Designing a minibinder for an ArnR1-like winged helix-turn-helix protein

The target is an ArnR1-like winged helix-turn-helix domain-containing protein from unclassified Candidatus Bathyarchaeota. Its sequence, which may be one domain of the protein, is: MREDIPISERVLQTLHNLCATAPDLARRSEELARFLQLDMAEVERILEEYGCEGYVECYTNAEGGKRFYLTGKGIIKVCALFT

The starting design is a 68-residue minibinder with three helices: SNSLGVSKEQFIRILEFTTIALLIATRGRISESTLRYRVAEWVRQPGEIPVSEREIRRIVRRAIRKYQ

The two are predicted to dock like this:
């Protein structure tokens, strides 16, 4: 599609494509890294930055694993970029 | 919101599209009331474009119809 899409925006797009849009649908950073073929540390840095801007939130399940999902603000952001 | 560069009409389409995606991801195993709650949260979180409860119900019902 677009090879020049910034890596950070590809992270948002991947979250939306995986329907990571609520705490119970949140996805782990290593899963996102596999889909994007990116370093997990870079994906986690990007998720943290989007978290600071309110586009992404973290959910920790009962087993203590960290997962990430798009907020409503994040959903608007990604859909405005790619629709 | 104006800060996000989308009109209310576009926002409603985004909400419907995302609701359909959620229905597909859950194989339709998500209740209408849970869908309404999810959409309401997506509206509230940015907080800049108001969408009424009646509009939310319509978005969810349209999404369910399109999914079926």
């Amino acid at each position: 599609m677009r090879e020049d899409i910034p890596i950070s925006e590809r992270v948002l797009q991947t979250l939306h494509n995986l329907c990571a849009t609520a705490p119970d649908l949140a996805r782990r950073s290593e899963e996102l890294a596999r889909f994007l073929q990116l370093d997990m540390a870079e994906v986690e840095r990007i998720l943290e930055e989007y978290g600071c801007e309110g586009y992404v939130e973290c959910y920790t399940n009962a087993e203590g694993g960290k997962r990430f999902y798009l907020t409503g603000k994040g959903i608007i952001k990604v859909c405005a970029l790619f629709t | 919101s104006n800060s996000l560069g989308v009109s209310k009409e576009q926002f409603i389409r985004i909400l419907e599209f995302t609701t359909i995606a959620l229905l597909i991801a859950t194989r339709g195993r998500i209740s209408e009331s849970t869908l309404r709650y999810r959409v309401a949260e997506w509206v509230r979180q940015p907080g800049e474009i108001p969408v009424s409860e009646r509009e939310i119900r319509r978005i969810v019902r349209r999404a369910i119809r399109k999914y079926q």

The target site consists mainly of two stretches. One includes H16, N17 and the loop residues C19, T21, A22 and P23. The other runs from T71 into a helix bearing G72, K73, I75, I76 and C79, with E57 on a nearby strand.

All structures and binding effects described here are inferred by computation, not observed. Each variant is made from, and compared with, the best design so far, called the reference.

Is binding gained or reduced with R58E, at a helix 3 position that makes no lasting contact with the target? Predicted binding is gained, by a large margin, and this variant becomes the reference. E58 also stays clear of the target, but binder I14 now reaches target I75, and binder F17 reaches target C79. Easing charge repulsion in the arginine-rich helix may help, though no direct contact explains the gain.

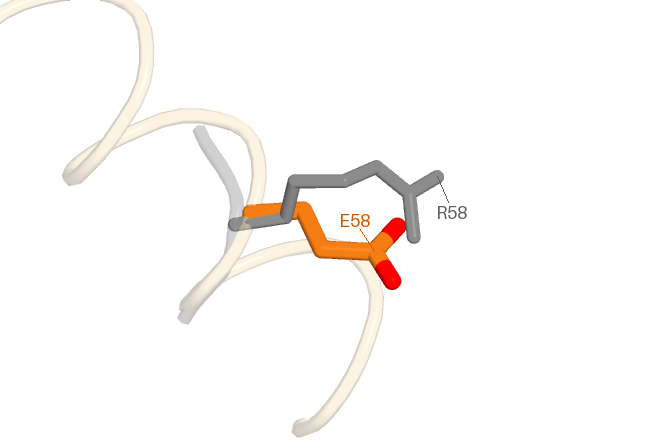
R58E, with the old side chain in gray and the new in orange; target residues, blue in close-ups, are too distant to be drawn here. Each close-up shows one of several predicted models, with close polar atoms joined by dashes; the discussion ignores those that don't recur across predictions.

Binder I14, in helix 1, rests against target I75, I76 and C79. In which direction, if any, does binding move with I14M? It is predicted to move sharply downward, and the reference stays. The variant has no reliably modelled position on the target. Methionine is also hydrophobic, so its longer, more flexible shape may be the problem.

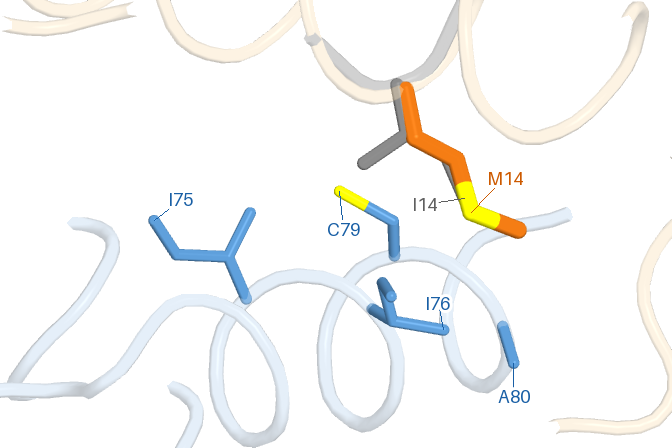
I14M, with target I75, I76, C79 and A80.

Could A25K, replacing a helix 1 alanine that lies against target C19, cost the binder some of its grip? Yes, the modelled grip loosens greatly, and alanine is kept. K25 still touches C19 but brings its positive charge close to target R27, making repulsion a likely cause.

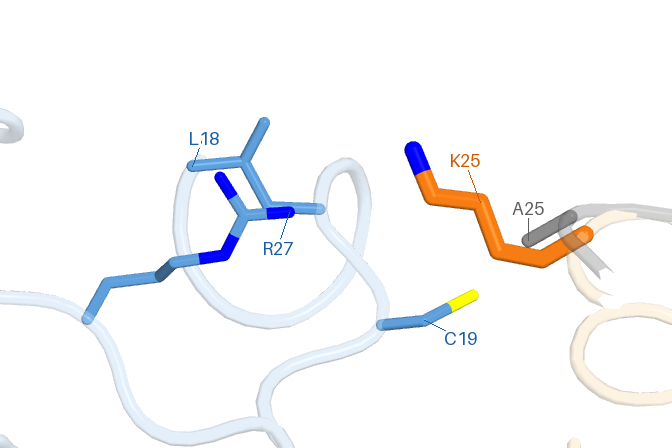
A25K, with target L18, C19 and R27.

Binder Q45, in helix 2, touches target T71 and hydrogen-bonds to the backbone of target G72. How does predicted affinity respond to Q45E? It falls steeply, so glutamine stays. E45 keeps the T71 contact and bonds to the backbone of target K73 instead. Glutamate lacks glutamine's side-chain hydrogen-bond donor and is costlier to remove from water, which may make it a poor fit here.

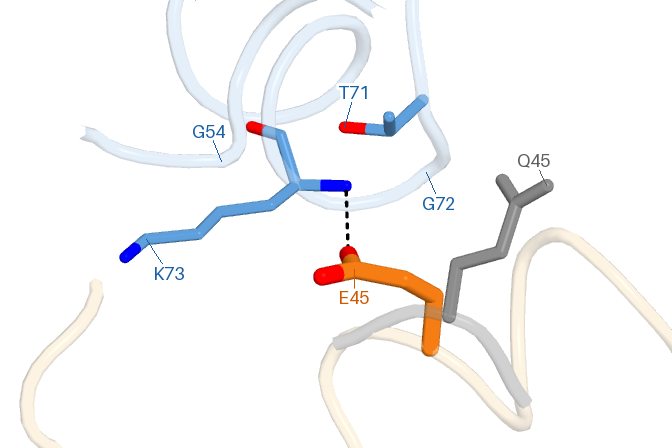
Q45E, with target G54, T71, G72 and K73.

Binder W42, in helix 2, lies across target T21, G72 and I75 and hydrogen-bonds to the T21 backbone. Does W42S make a better, worse or equivalent binder? The prediction is a much worse binder, and the mutation is dropped. No dependable bound arrangement emerges. Serine is probably too small to replace a ring system that bridges both stretches of the site.

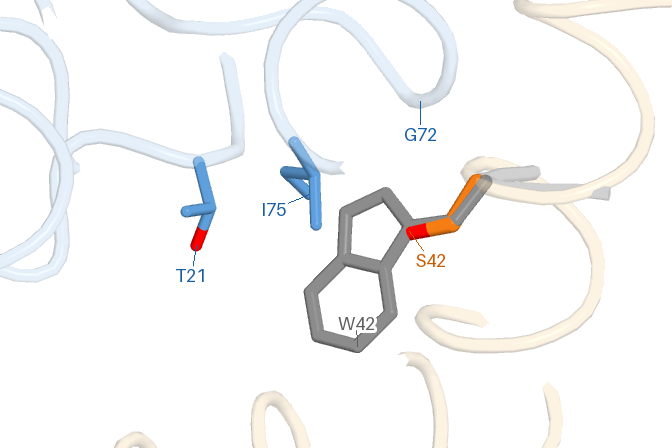
W42S laid onto the reference's pose, with target T21, G72 and I75.

Binder T18, in helix 1, hydrogen-bonds to target H16 and touches target I75. Does T18R disrupt association with the target? Yes, computed association is severely disrupted, and the reference stands. The variant's placement is too uncertain to assign contacts. A long, charged arginine may find no room at this spot.

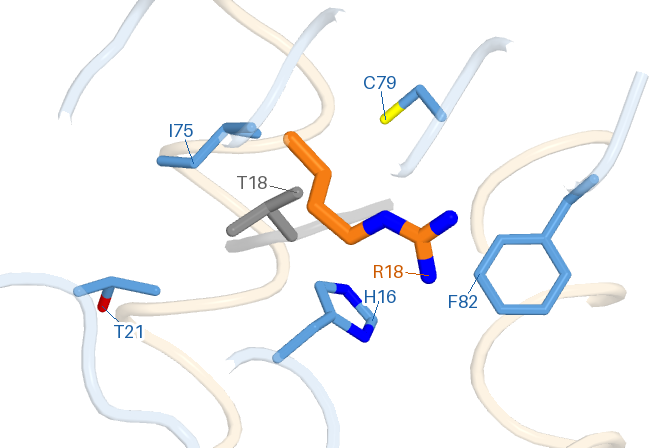
T18R, with target H16, T21, I75, C79 and F82.

Is binding gained or reduced with P46K, where the helix 2 proline sits against target G72, K73 and I76? Predicted binding is greatly reduced, and lysine is not adopted. The complex cannot be modelled with confidence. Lysine would put a long, positive side chain near target K73 and the start of a helix, both plausibly unwelcoming to that charge.

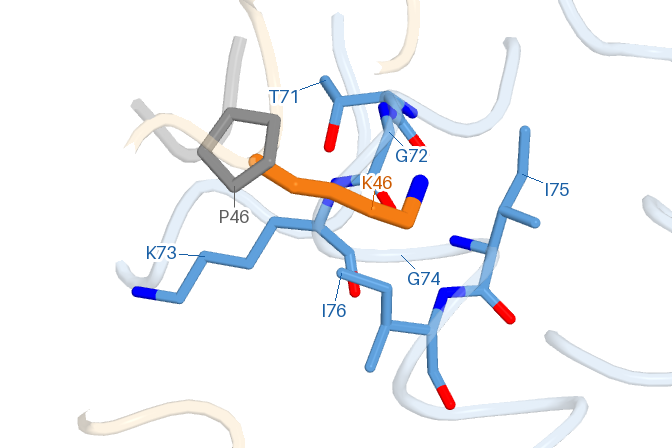
P46K laid onto the reference's pose, with target T71 through I76.

In helix 1, binder I14 meets target I75, I76 and C79, while binder F17 meets target H16 and C79. Which way, if any, does binding go with I14A+F17D? It is expected to deteriorate markedly, and neither mutation is kept. A14 retains only C79, and D17 has no stable partner. Binder L4 picks up target Y55 and K77, but binder W42 and P46 lose target G72 and I76, respectively. Lost hydrophobic coverage is a likely cause, though the two mutations' effects cannot be separated.

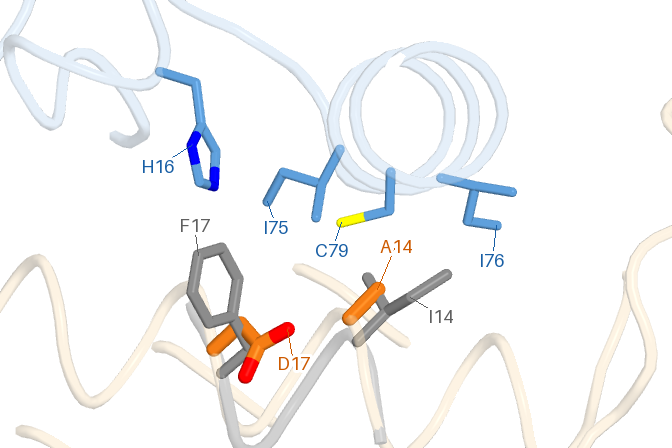
I14A+F17D, with target H16, I75, I76 and C79.

Could F11L, at a helix 1 position that leans on target I76, cost the binder some grip? No, the predicted grip stays about as before, and the reference keeps F11. L11 still meets I76, although binder P46 loses touch with target G72. An aliphatic side chain seems to serve here about as well as an aromatic one.

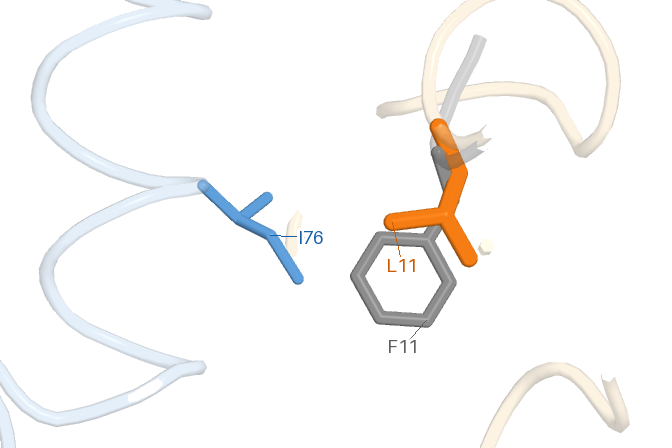
F11L, with target I76.

Binder A21, in helix 1, only grazes target C19, while binder P46 rests on target G72, K73 and I76. What happens to predicted affinity with A21R+P46V? It rises, and both mutations enter the reference. R21 lies against target H16 and hydrogen-bonds to it and to target N17, while V46 keeps proline's partners. The new hydrogen bonds are a plausible reason, but this variant cannot assign the credit to either mutation.

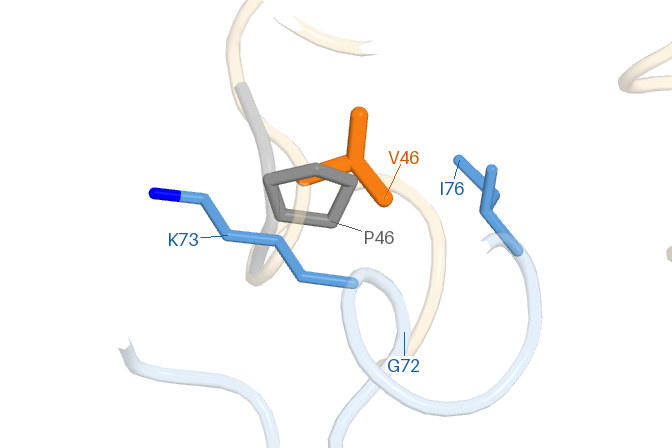
P46V, with target G72, K73 and I76.

Binder I14 still contacts target I75, I76 and C79, and binder F17 contacts target H16 and C79. Is the I14E+F17K variant better, worse or equivalent? It is predicted to be a far worse binder and is set aside. E14 touches only C79, and K17 makes no lasting contact. The hydrogen bonds from binder T18 to target H16 and from binder R21 to target N17 also disappear. Charged side chains probably suit this largely nonpolar patch poorly, though neither mutation can be blamed alone.

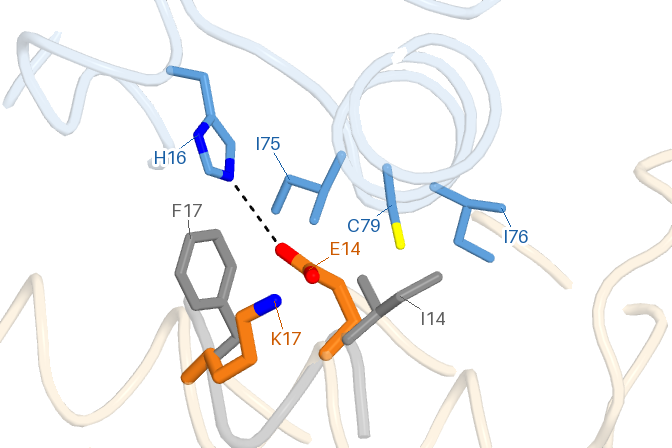
I14E+F17K, with target H16, I75, I76 and C79.

Does T18N, replacing the threonine that bonds to target H16 and touches target I75, disrupt association? No, modelled association is promoted, and this variant becomes the reference. N18 keeps the H16 bond and gives up I75. Binder R21 gains a bond to the H16 backbone, binder R38 reaches target P23, and binder Q45 bonds to target E57. Meanwhile, binder I14, F17 and R21 lose target I75, H16 and N17, respectively. Unlike arginine, a compact neutral amide may preserve the H16 bond while letting the interface settle more favorably.

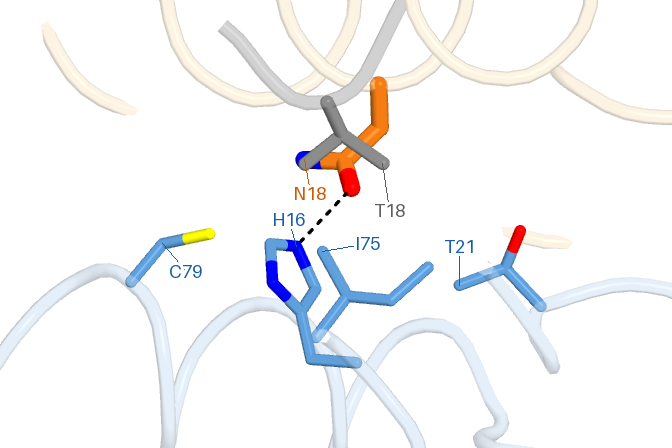
T18N, with target H16, T21, I75 and C79.

Is binding gained or reduced with R38V, where the helix 2 arginine lies along target A22 and P23? Neither; predicted binding is essentially unchanged, and R38 stays. V38 touches only A22, and binder Q45 loses its bond to target E57. This suggests that neither that bond nor arginine's charge and reach is essential.

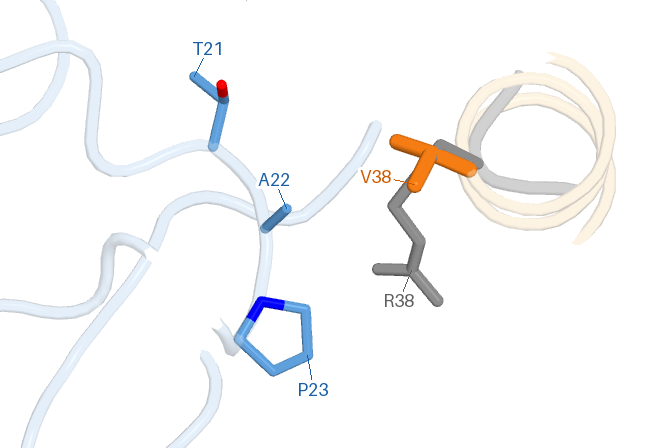
R38V, with target T21, A22 and P23.

Binder F17 touches target C79, while binder R21 contacts target H16 and C19 and bonds to the H16 backbone. In which direction, if any, does F17Y+R21P move binding? Computed binding moves downward, and the reference holds. Neither new residue keeps a steady contact, and the binder shifts on the target. Binder T19 now bonds to target H16 and touches target I75, and binder L22 also meets H16. Binder N18, A25 and R38 lose target H16, C19 and P23, respectively. Proline may distort helix 1, but tyrosine's added hydroxyl could also contribute.

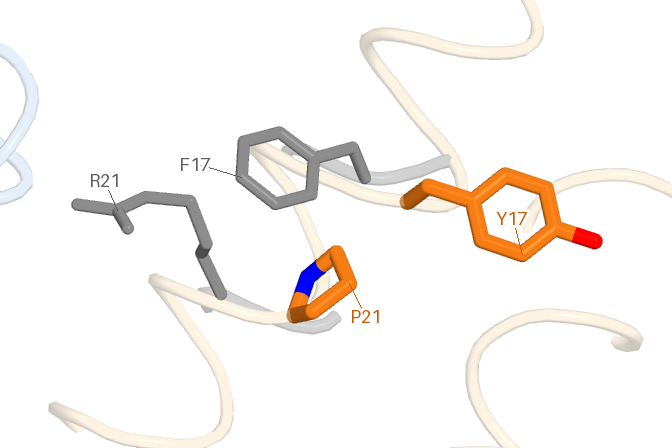
F17Y+R21P, with the old binder laid onto the new pose and no target residue near enough to be drawn.

Could V46A, replacing the valine that sits on target G72, K73 and I76, cost the binder some grip? No, the expected grip is much as before, and V46 is retained. A46 only brushes those residues, while binder V6 gains target A80 and binder I14 gains target T83. Those contacts may compensate, or valine's extra bulk may matter little.

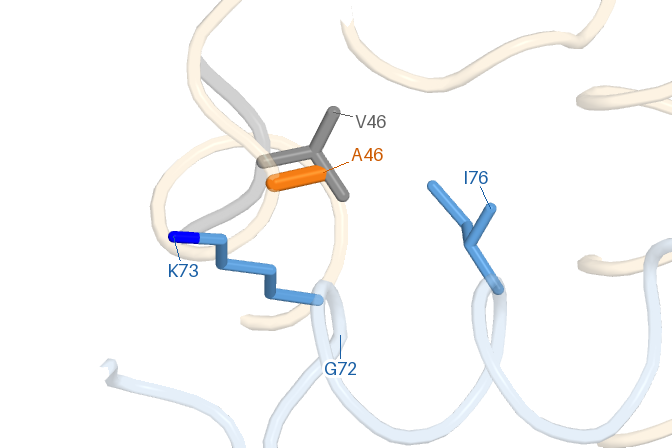
V46A, with target G72, K73 and I76.

Binder L4, in the opening loop, rests on target I76. How does predicted affinity respond to L4I? It holds roughly steady, so L4 stays. I4 also contacts I76, suggesting that this loop position accepts either hydrophobic shape.

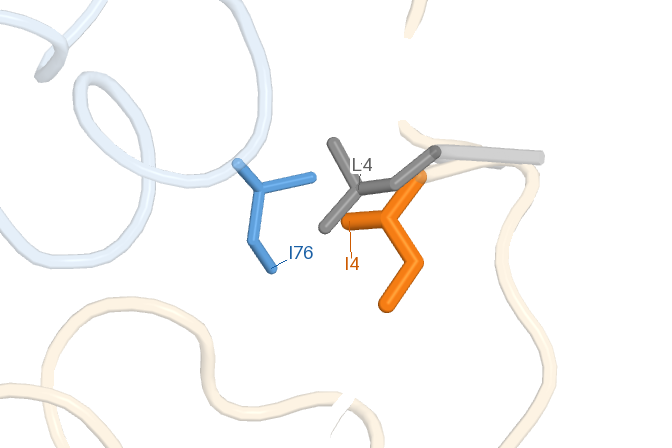
L4I, with target I76.

The best design overall carries T18N+A21R+P46V+R58E. It has a confidently modelled interface and is predicted to bind far better than the starting design. Its sequence is: SNSLGVSKEQFIRILEFNTIRLLIATRGRISESTLRYRVAEWVRQVGEIPVSEREIREIVRRAIRKYQ

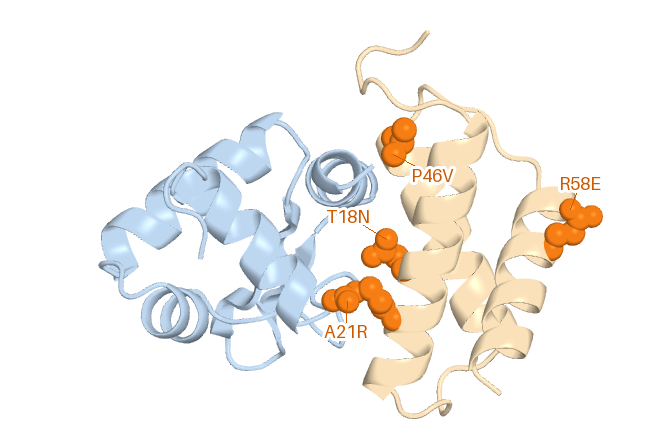
The final complex, with the target in pale blue, the binder in pale orange and the side chains that differ from the start as orange spheres.

Against this target, the predictions favor hydrophobic coverage of target I75, I76 and C79. On the binder, that means tryptophan at 42, isoleucine at 14 and probably phenylalanine at 17, which is only ever mutated alongside another residue. Binder positions 4 and 11 tolerate the similar hydrophobic replacements tried, 38 accepts arginine or valine, and 46 suits a compact residue such as valine or alanine.

Around this patch, the predictions favor neutral amides at binder 18 and 45, facing target H16 and the G72 backbone, and alanine at binder 25, against target C19. Binder R21, also facing H16, is favored in combination with V46, and glutamate is favored at binder 58, away from the interface. The choices to avoid on the binder are methionine at 14, arginine at 18, lysine at 25 or 46, serine at 42 and glutamate at 45, along with paired mutations that strip the hydrophobic bulk from 14 and 17 or combine tyrosine at 17 with proline at 21.